The starting design is an 80-residue minibinder with three helices, set against a YhbY family RNA-binding protein from a Myxococcales bacterium.

Starting design: NEEEEEEEELGGGERRLAEELAPMSPVDRELVRLFNEAAEAVYRLLKERSGLSDREVARIMLKMYMDFYPFLNEYRRLAQ

Target: MAPSTKDLAGFQRRHLRKLAHSRKPIVFVGDAGVSDAVVAALDAALADHELVKVKLPGAEGKKALAAELAKRSSANLCGLVGHMAILFRPDPDESQIDLPTREN

The predicted pose of the binder on its target:
Amino acid sequence: MAPSTKDLAGFQRRHLRKLAHSRKPIVFVGDAGVSDAVVAALDAALADHELVKVKLPGAEGKKALAAELAKRSSANLCGLVGHMAILFRPDPDESQIDLPTREN
Amino acid sequence: NEEEEEEEELGGGERRLAEELAPMSPVDRELVRLFNEAAEAVYRLLKERSGLSDREVARIMLKMYMDFYPFLNEYRRLAQ
Repeated sequence: MAPSTKDLAGFQRRHLRKLAHSRKPIVFVGDAGVSDAVVAALDAALADHELVKVKLPGAEGKKALAAELAKRSSANLCGLVGHMAILFRPDPDESQIDLPTREN
Repeated sequence: NEEEEEEEELGGGERRLAEELAPMSPVDRELVRLFNEAAEAVYRLLKERSGLSDREVARIMLKMYMDFYPFLNEYRRLAQ
């Protein structure tokens, strides 16, 4: 069992948000919300990339959508940057992304 | 806290792509809505009729989304 996605420290989330800046969104959520097809695509994307951006349609309800995405994909929500939800789900055995270990 | 302040100031659309920070345009929202409807239909057909595993279906859905993103970006440029 990898470090829980729910227990990332703030500086770790900040590191991941910066790392995600150069990445392109893979999945898009529309006004109908988070469908099973979206979750399936997101699950595969997280398995392949560990750190994934999802484009959201607008400001209304974006925090709720981001939380739903994280919950249904078992990923950590690293934050919202504009209308992009940044999700992280590390591979427990073959992690590709190093997290900083600085505390305080 | 400090996490909140760092997030806003560093992620601001200062010299980065305004498009990343902006909401979807009305055209993009409609295209994404239609795409997601089609994707959901494909998902259900694959689960019902293909005999593929859940993992295989998920990988097909991922490829559909990955191919759609370049198309959406190109369409947006042409529509301007």

The binder's first helix and following loop lie beside the target's Lys53, Lys55 and His83. Its other two helices cover the target's Phe28 and the helical face from Asp36 to Ala45. All structures and outcomes here are computed, with nothing measured in a laboratory. Each variant is compared with the template, the best design so far.

## Positions 20 and 23

Mutating glutamate 20 to aspartate and proline 23 to glutamine leaves predicted binding about the same. The shorter acid still pairs with the target's Lys53, and Gln23 rests on the target's His83 as proline did. The template stays.

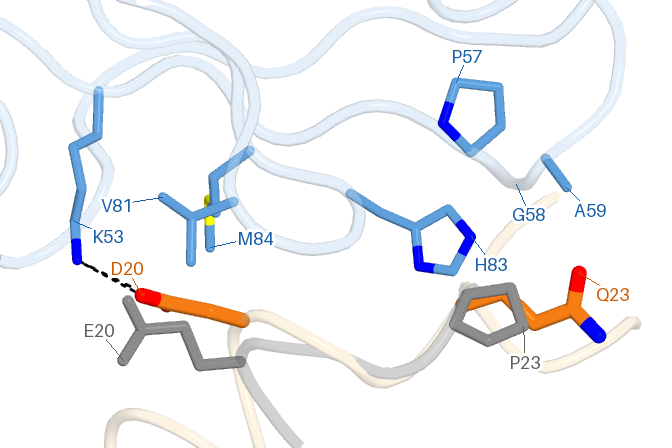
Glutamate 20 to aspartate and proline 23 to glutamine near the target's Lys53, His83 and Met84, with old side chains gray, new ones orange and target residues blue. These views use one predicted model apiece and draw its polar contacts as dashes; the text goes by what most predictions agree on, which may be fewer bonds.

## Positions 22 and 73

Changing alanine 22 to serine and asparagine 73 to glutamate gives a better predicted binder. Residue 22 keeps its backbone hydrogen bond with the target's Lys55, and residue 73 has no lasting target contact in either form. The contacts do not explain the gain, and both mutations enter the template.

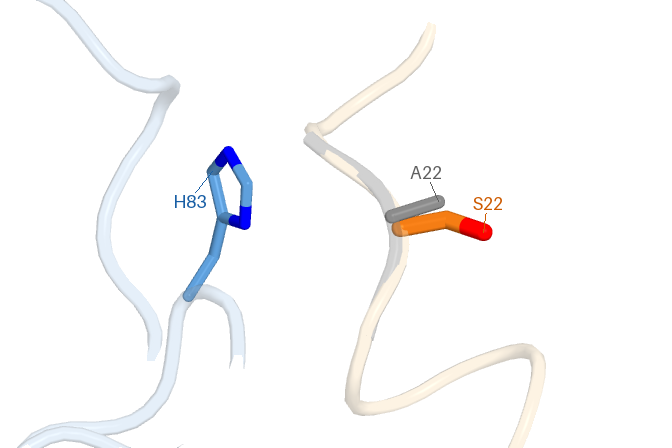
Alanine 22 to serine, beside the target's His83.

## Positions 20 and 40

With glutamate 20 to methionine and glutamate 40 to phenylalanine, the variant is a poorer predicted binder. Uncharged Met20 gives up both the salt bridge to the target's Lys53 and the packing on Met84. Phe40 touches the target's Ala37 but cannot hydrogen-bond to its backbone as glutamate did. Either loss could be responsible.

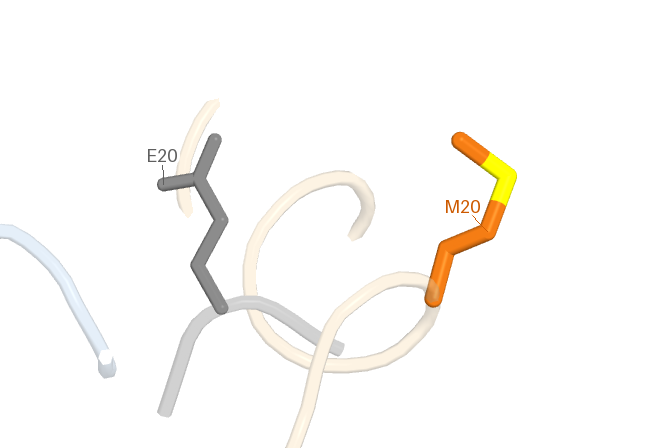
Glutamate 20 to methionine, with the old binder overlaid on the new pose and no target residue near enough to draw.

## Positions 58 and 62

Alanine 58 to leucine, paired with leucine 62 to methionine, makes a poorer predicted binder. Residue 58 still meets the target's Ala40, while Met62 keeps Ala44 and Ala45 and also reaches Asp48. Lost contacts cannot explain this; perhaps the larger or longer side chains fit less well where the helices lie close.

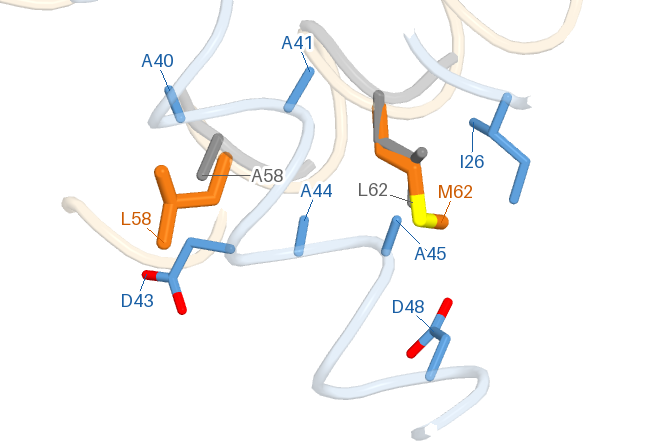
Alanine 58 to leucine and leucine 62 to methionine, facing the target's Ala40, Ala44, Ala45 and Asp48.

## Positions 3 and 40

Predicted binding is essentially unchanged by glutamate 3 to methionine and glutamate 40 to threonine. Residue 3 makes no stable target contact. Thr40 only grazes the target, losing the hydrogen bond to Ala37 but also removing a negative charge near Asp36. These effects may cancel, and the template is kept.

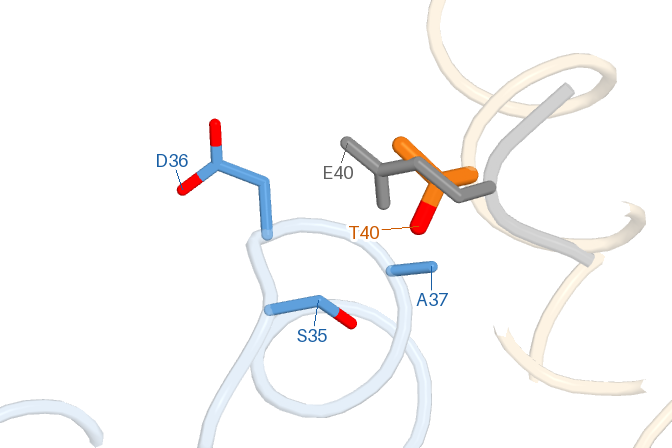
Glutamate 40 to threonine, near the target's Ser35, Asp36 and Ala37.

## Positions 22 and 65

A poorer predicted binder results from serine 22 to asparagine and tyrosine 65 to isoleucine. Asn22 preserves the backbone bond with the target's Lys55. Tyr65 spans the target's Val27, Val38 and Ala41, whereas isoleucine reaches only Val27. That reduced nonpolar coverage is the likelier cause.

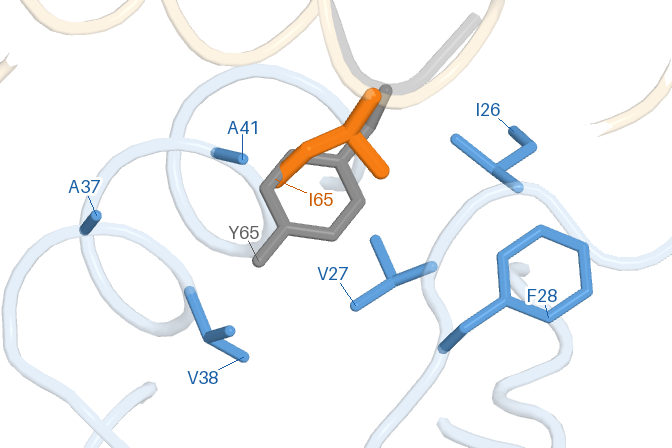
Tyrosine 65 to isoleucine, by the target's Val27, Val38 and Ala41.

## Positions 19 and 40

The variant with glutamate 19 to isoleucine and glutamate 40 to methionine is a far poorer predicted binder. Residue 19 loses its backbone hydrogen bond with the target's Lys55, Met40 lies along the target's Ser35 to Ala37, and the binder shifts position. Isoleucine, branched close to the main chain, may disturb the backbone at 19, though the mutations cannot be separated.

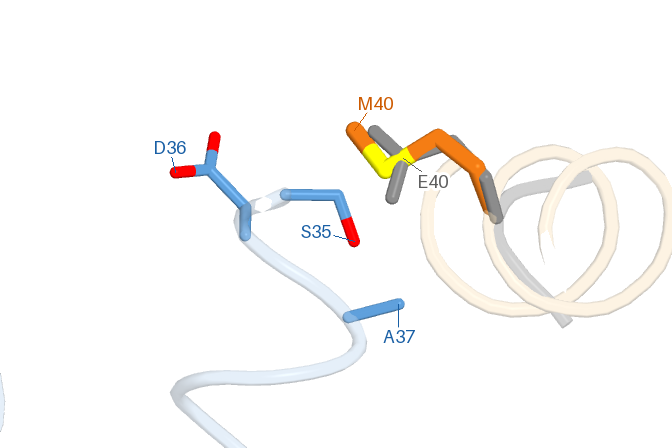
Glutamate 40 to methionine, alongside the target's Ser35, Asp36 and Ala37.

## Positions 40 and 59

Glutamate 40 to aspartate with arginine 59 to phenylalanine yields a poorer predicted binder. Asp40 hydrogen-bonds to the target's Ser35 instead of Ala37. Phe59 merely brushes the target's Ala44 and forfeits arginine's salt bridge to Asp48, a plausible cost. The binder's Glu19 also loses its bond with the target's Lys55.

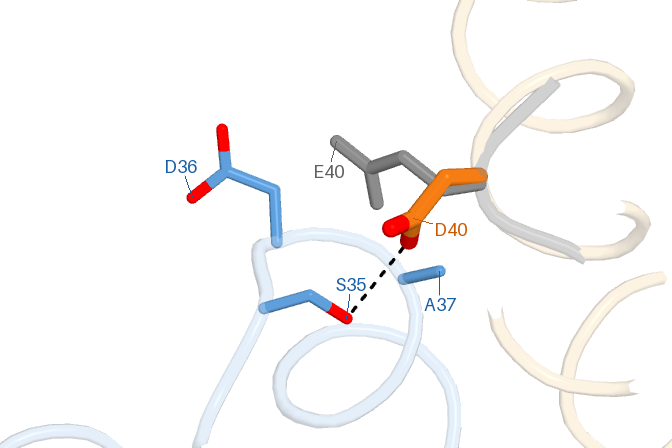
Glutamate 40 to aspartate, next to the target's Ser35, Asp36 and Ala37.

## Positions 32 and 61

Mutating valine 32 to phenylalanine and methionine 61 to arginine produces a far poorer predicted binder, with no reliable placement on the target. In the template, Val32 sits against the target's Phe28, and Met61 against Ala40 and Ala41. A bulky ring could crowd the first site, and a charge would be hard to bury at the second.

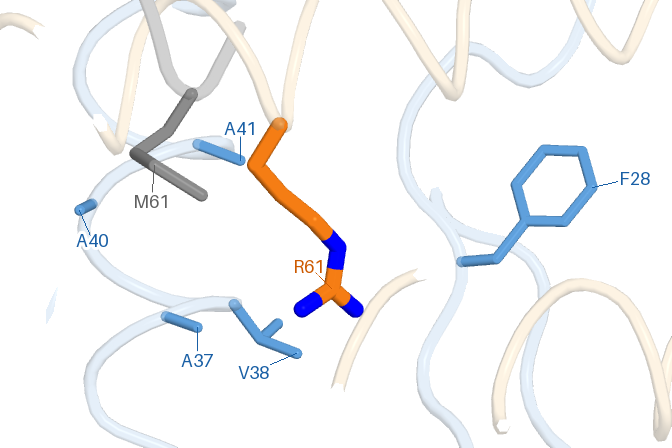
Methionine 61 to arginine, with the target's Phe28, Ala40 and Ala41.

## Positions 65 and 72

Tyrosine 65 to isoleucine, now with leucine 72 to phenylalanine, gives a poorer predicted binder. Ile65 only skims the patch that tyrosine covered, and Phe72 loses leucine's contact with the target's Phe28. Both variants carrying Ile65 decline, which suggests that this patch prefers the broad ring.

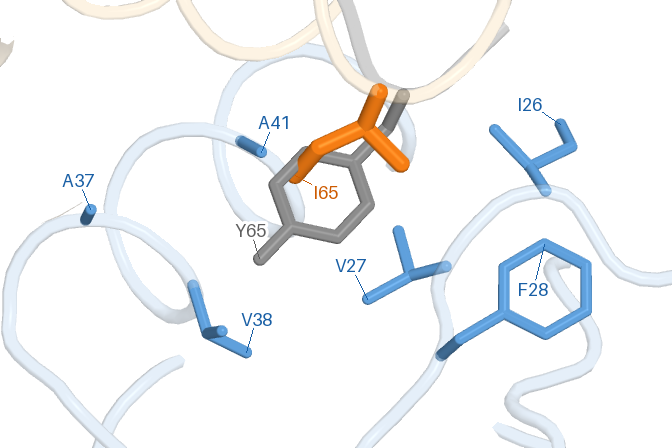
Tyrosine 65 to isoleucine, opposite the target's Ile26, Val27, Phe28 and Ala41.

## Positions 23 and 59

Combining proline 23 to glutamate with arginine 59 to tyrosine makes a poorer predicted binder. Glu23 keeps the target's His83 and adds Gly58. Tyr59 packs against the target's Ala44 and hydrogen-bonds to Asp48, but a neutral hydroxyl may be a weak substitute for a salt bridge. The binder's Met24 and Asn36 also let go of the target's Phe28.

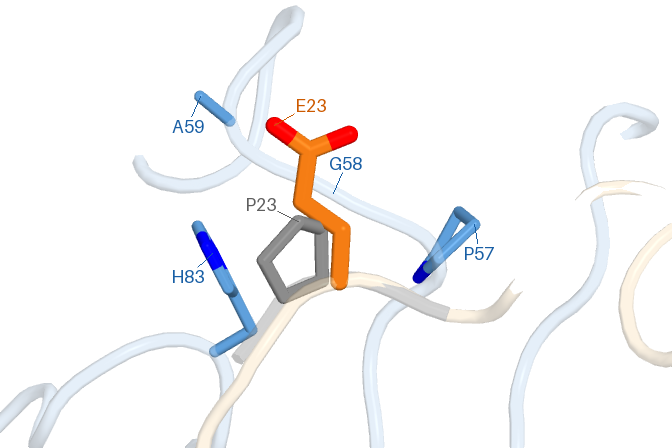
Proline 23 to glutamate, near the target's Gly58 and His83.

## Positions 20 and 39

With glutamate 20 to alanine and alanine 39 to serine, the design is a poorer predicted binder. Residue 39 hardly meets the target either way. Ala20 touches the target's Val81 and makes a backbone bond with His83, but the Lys53 salt bridge is gone. Alongside the aspartate and methionine variants, this points to a preference for an acid at 20.

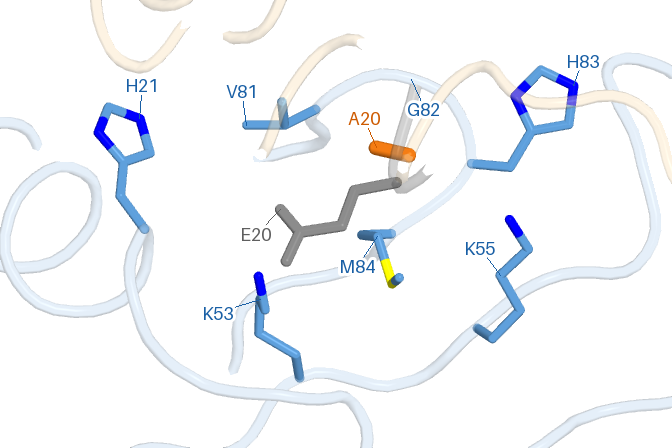
Glutamate 20 to alanine, among the target's Lys53, Val81, His83 and Met84.

## Positions 29 and 40

Arginine 29 to glutamine plus glutamate 40 to tyrosine is a poorer predicted binder. Gln29 loses arginine's salt bridge with the target's Asp31 and its packing on Pro57, while Tyr40 makes only glancing contact. The binder moves, and its first helix loses its polar links to the target's Lys53, Lys55 and His83. Arg29 may help hold that arrangement.

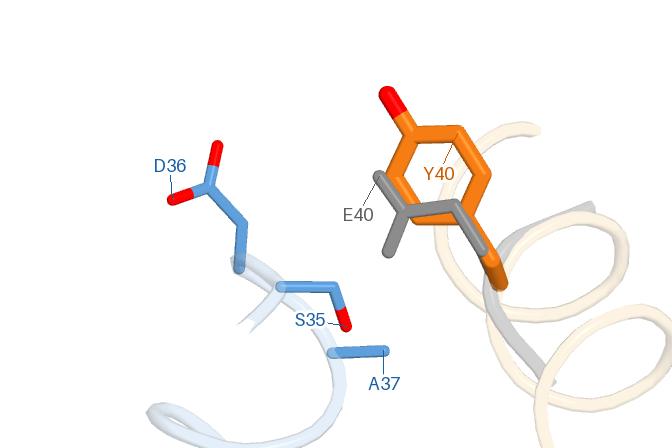
Glutamate 40 to tyrosine, by the target's Ser35, Asp36 and Ala37.

## Positions 65 and 69

Changing tyrosine 65 to leucine and tyrosine 69 to asparagine leaves a far poorer predicted binder, whose position on the target is uncertain. In the template, Tyr69 covers the target's Lys24, Pro25 and Phe28, adjoining the patch under Tyr65. Removing both rings probably takes away much of the nonpolar interface.

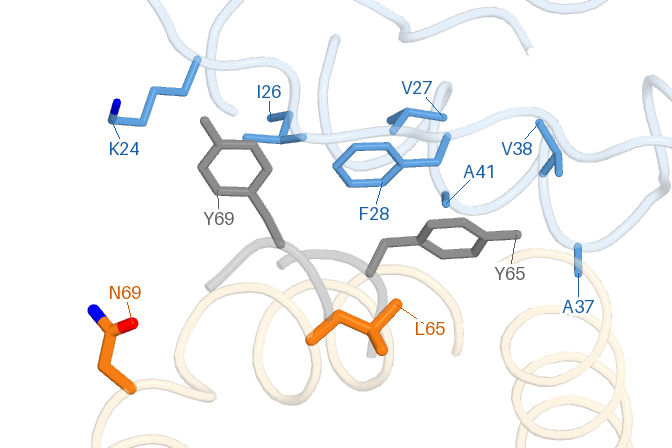
Tyrosine 65 to leucine and tyrosine 69 to asparagine, with the target's Lys24, Val27, Phe28 and Val38.

## Positions 19 and 70

Glutamate 19 to tyrosine, together with proline 70 to aspartate, gives a better predicted binder. Tyr19 retains the backbone bond with the target's Lys55 and adds packing against that lysine and Pro25. Residue 70 forms no persistent target contact, although removing a proline could relax the third helix. The binder's Phe35 and Tyr65 now meet the target's Phe28, while Met24 and Asn36 release it. Either mutation may contribute, and both join the template.

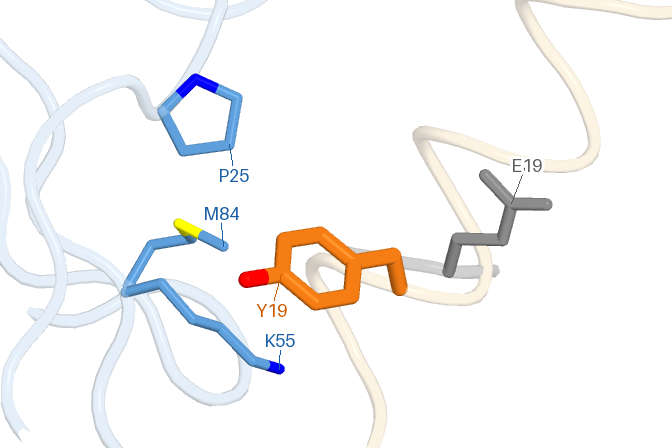
Glutamate 19 to tyrosine, beside the target's Pro25, Lys55 and Met84.

## Positions 40 and 43

Glutamate 40 to asparagine and tyrosine 43 to histidine make little difference to predicted binding. Asn40 hydrogen-bonds to the target's Ser35 in place of Ala37 and removes the charge near Asp36. His43 keeps the target's Asp36 and Ala37 but no longer reaches Ala40. The template stands.

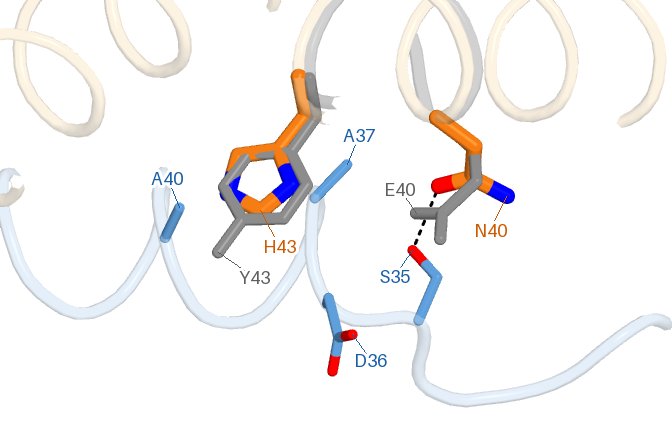
Glutamate 40 to asparagine and tyrosine 43 to histidine, near the target's Ser35, Asp36, Ala37 and Ala40.

## The resulting design

The best design carries glutamate 19 to tyrosine, alanine 22 to serine, asparagine 73 to glutamate and proline 70 to aspartate. It is a far better predicted binder than the start, with a confidently modelled interface.

Final design: NEEEEEEEELGGGERRLAYELSPMSPVDRELVRLFNEAAEAVYRLLKERSGLSDREVARIMLKMYMDFYDFLEEYRRLAQ

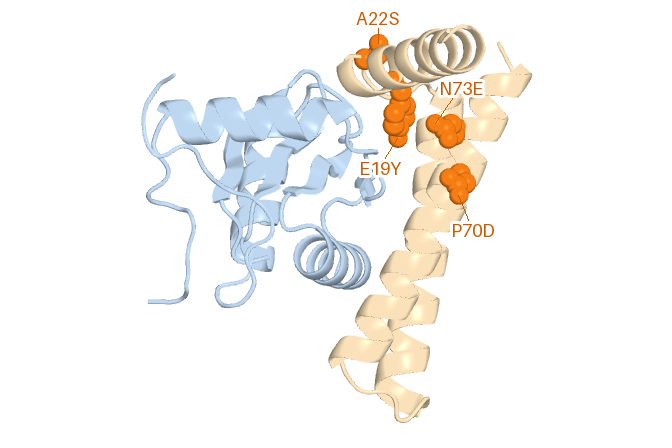
The final complex, with the target pale blue, the binder pale orange and side chains that differ from the start as orange spheres.

Because mutations came in pairs, preferences at single positions remain inferences. The predictions favor a nonpolar center: the binder's Tyr65 and Tyr69 over the target's Pro25 to Phe28 stretch and neighboring helix, Val32 against Phe28, and Ala58, Met61 and Leu62 on the target's alanine-rich face. Around it they favor complementary charges, with an acid at binder position 20 for the target's Lys53, and arginines at 29 and 59 for its Asp31 and Asp48. Tyrosine suits binder position 19, packing on the target's Pro25 and Lys55 while keeping the backbone bond.

Binder position 40 tolerates threonine or asparagine, whereas every variant with a large hydrophobic residue there fares worse. The predictions also argue against shrinking the central tyrosines, neutralizing the salt bridges, or pushing bulk or charge into the close-packed nonpolar contacts.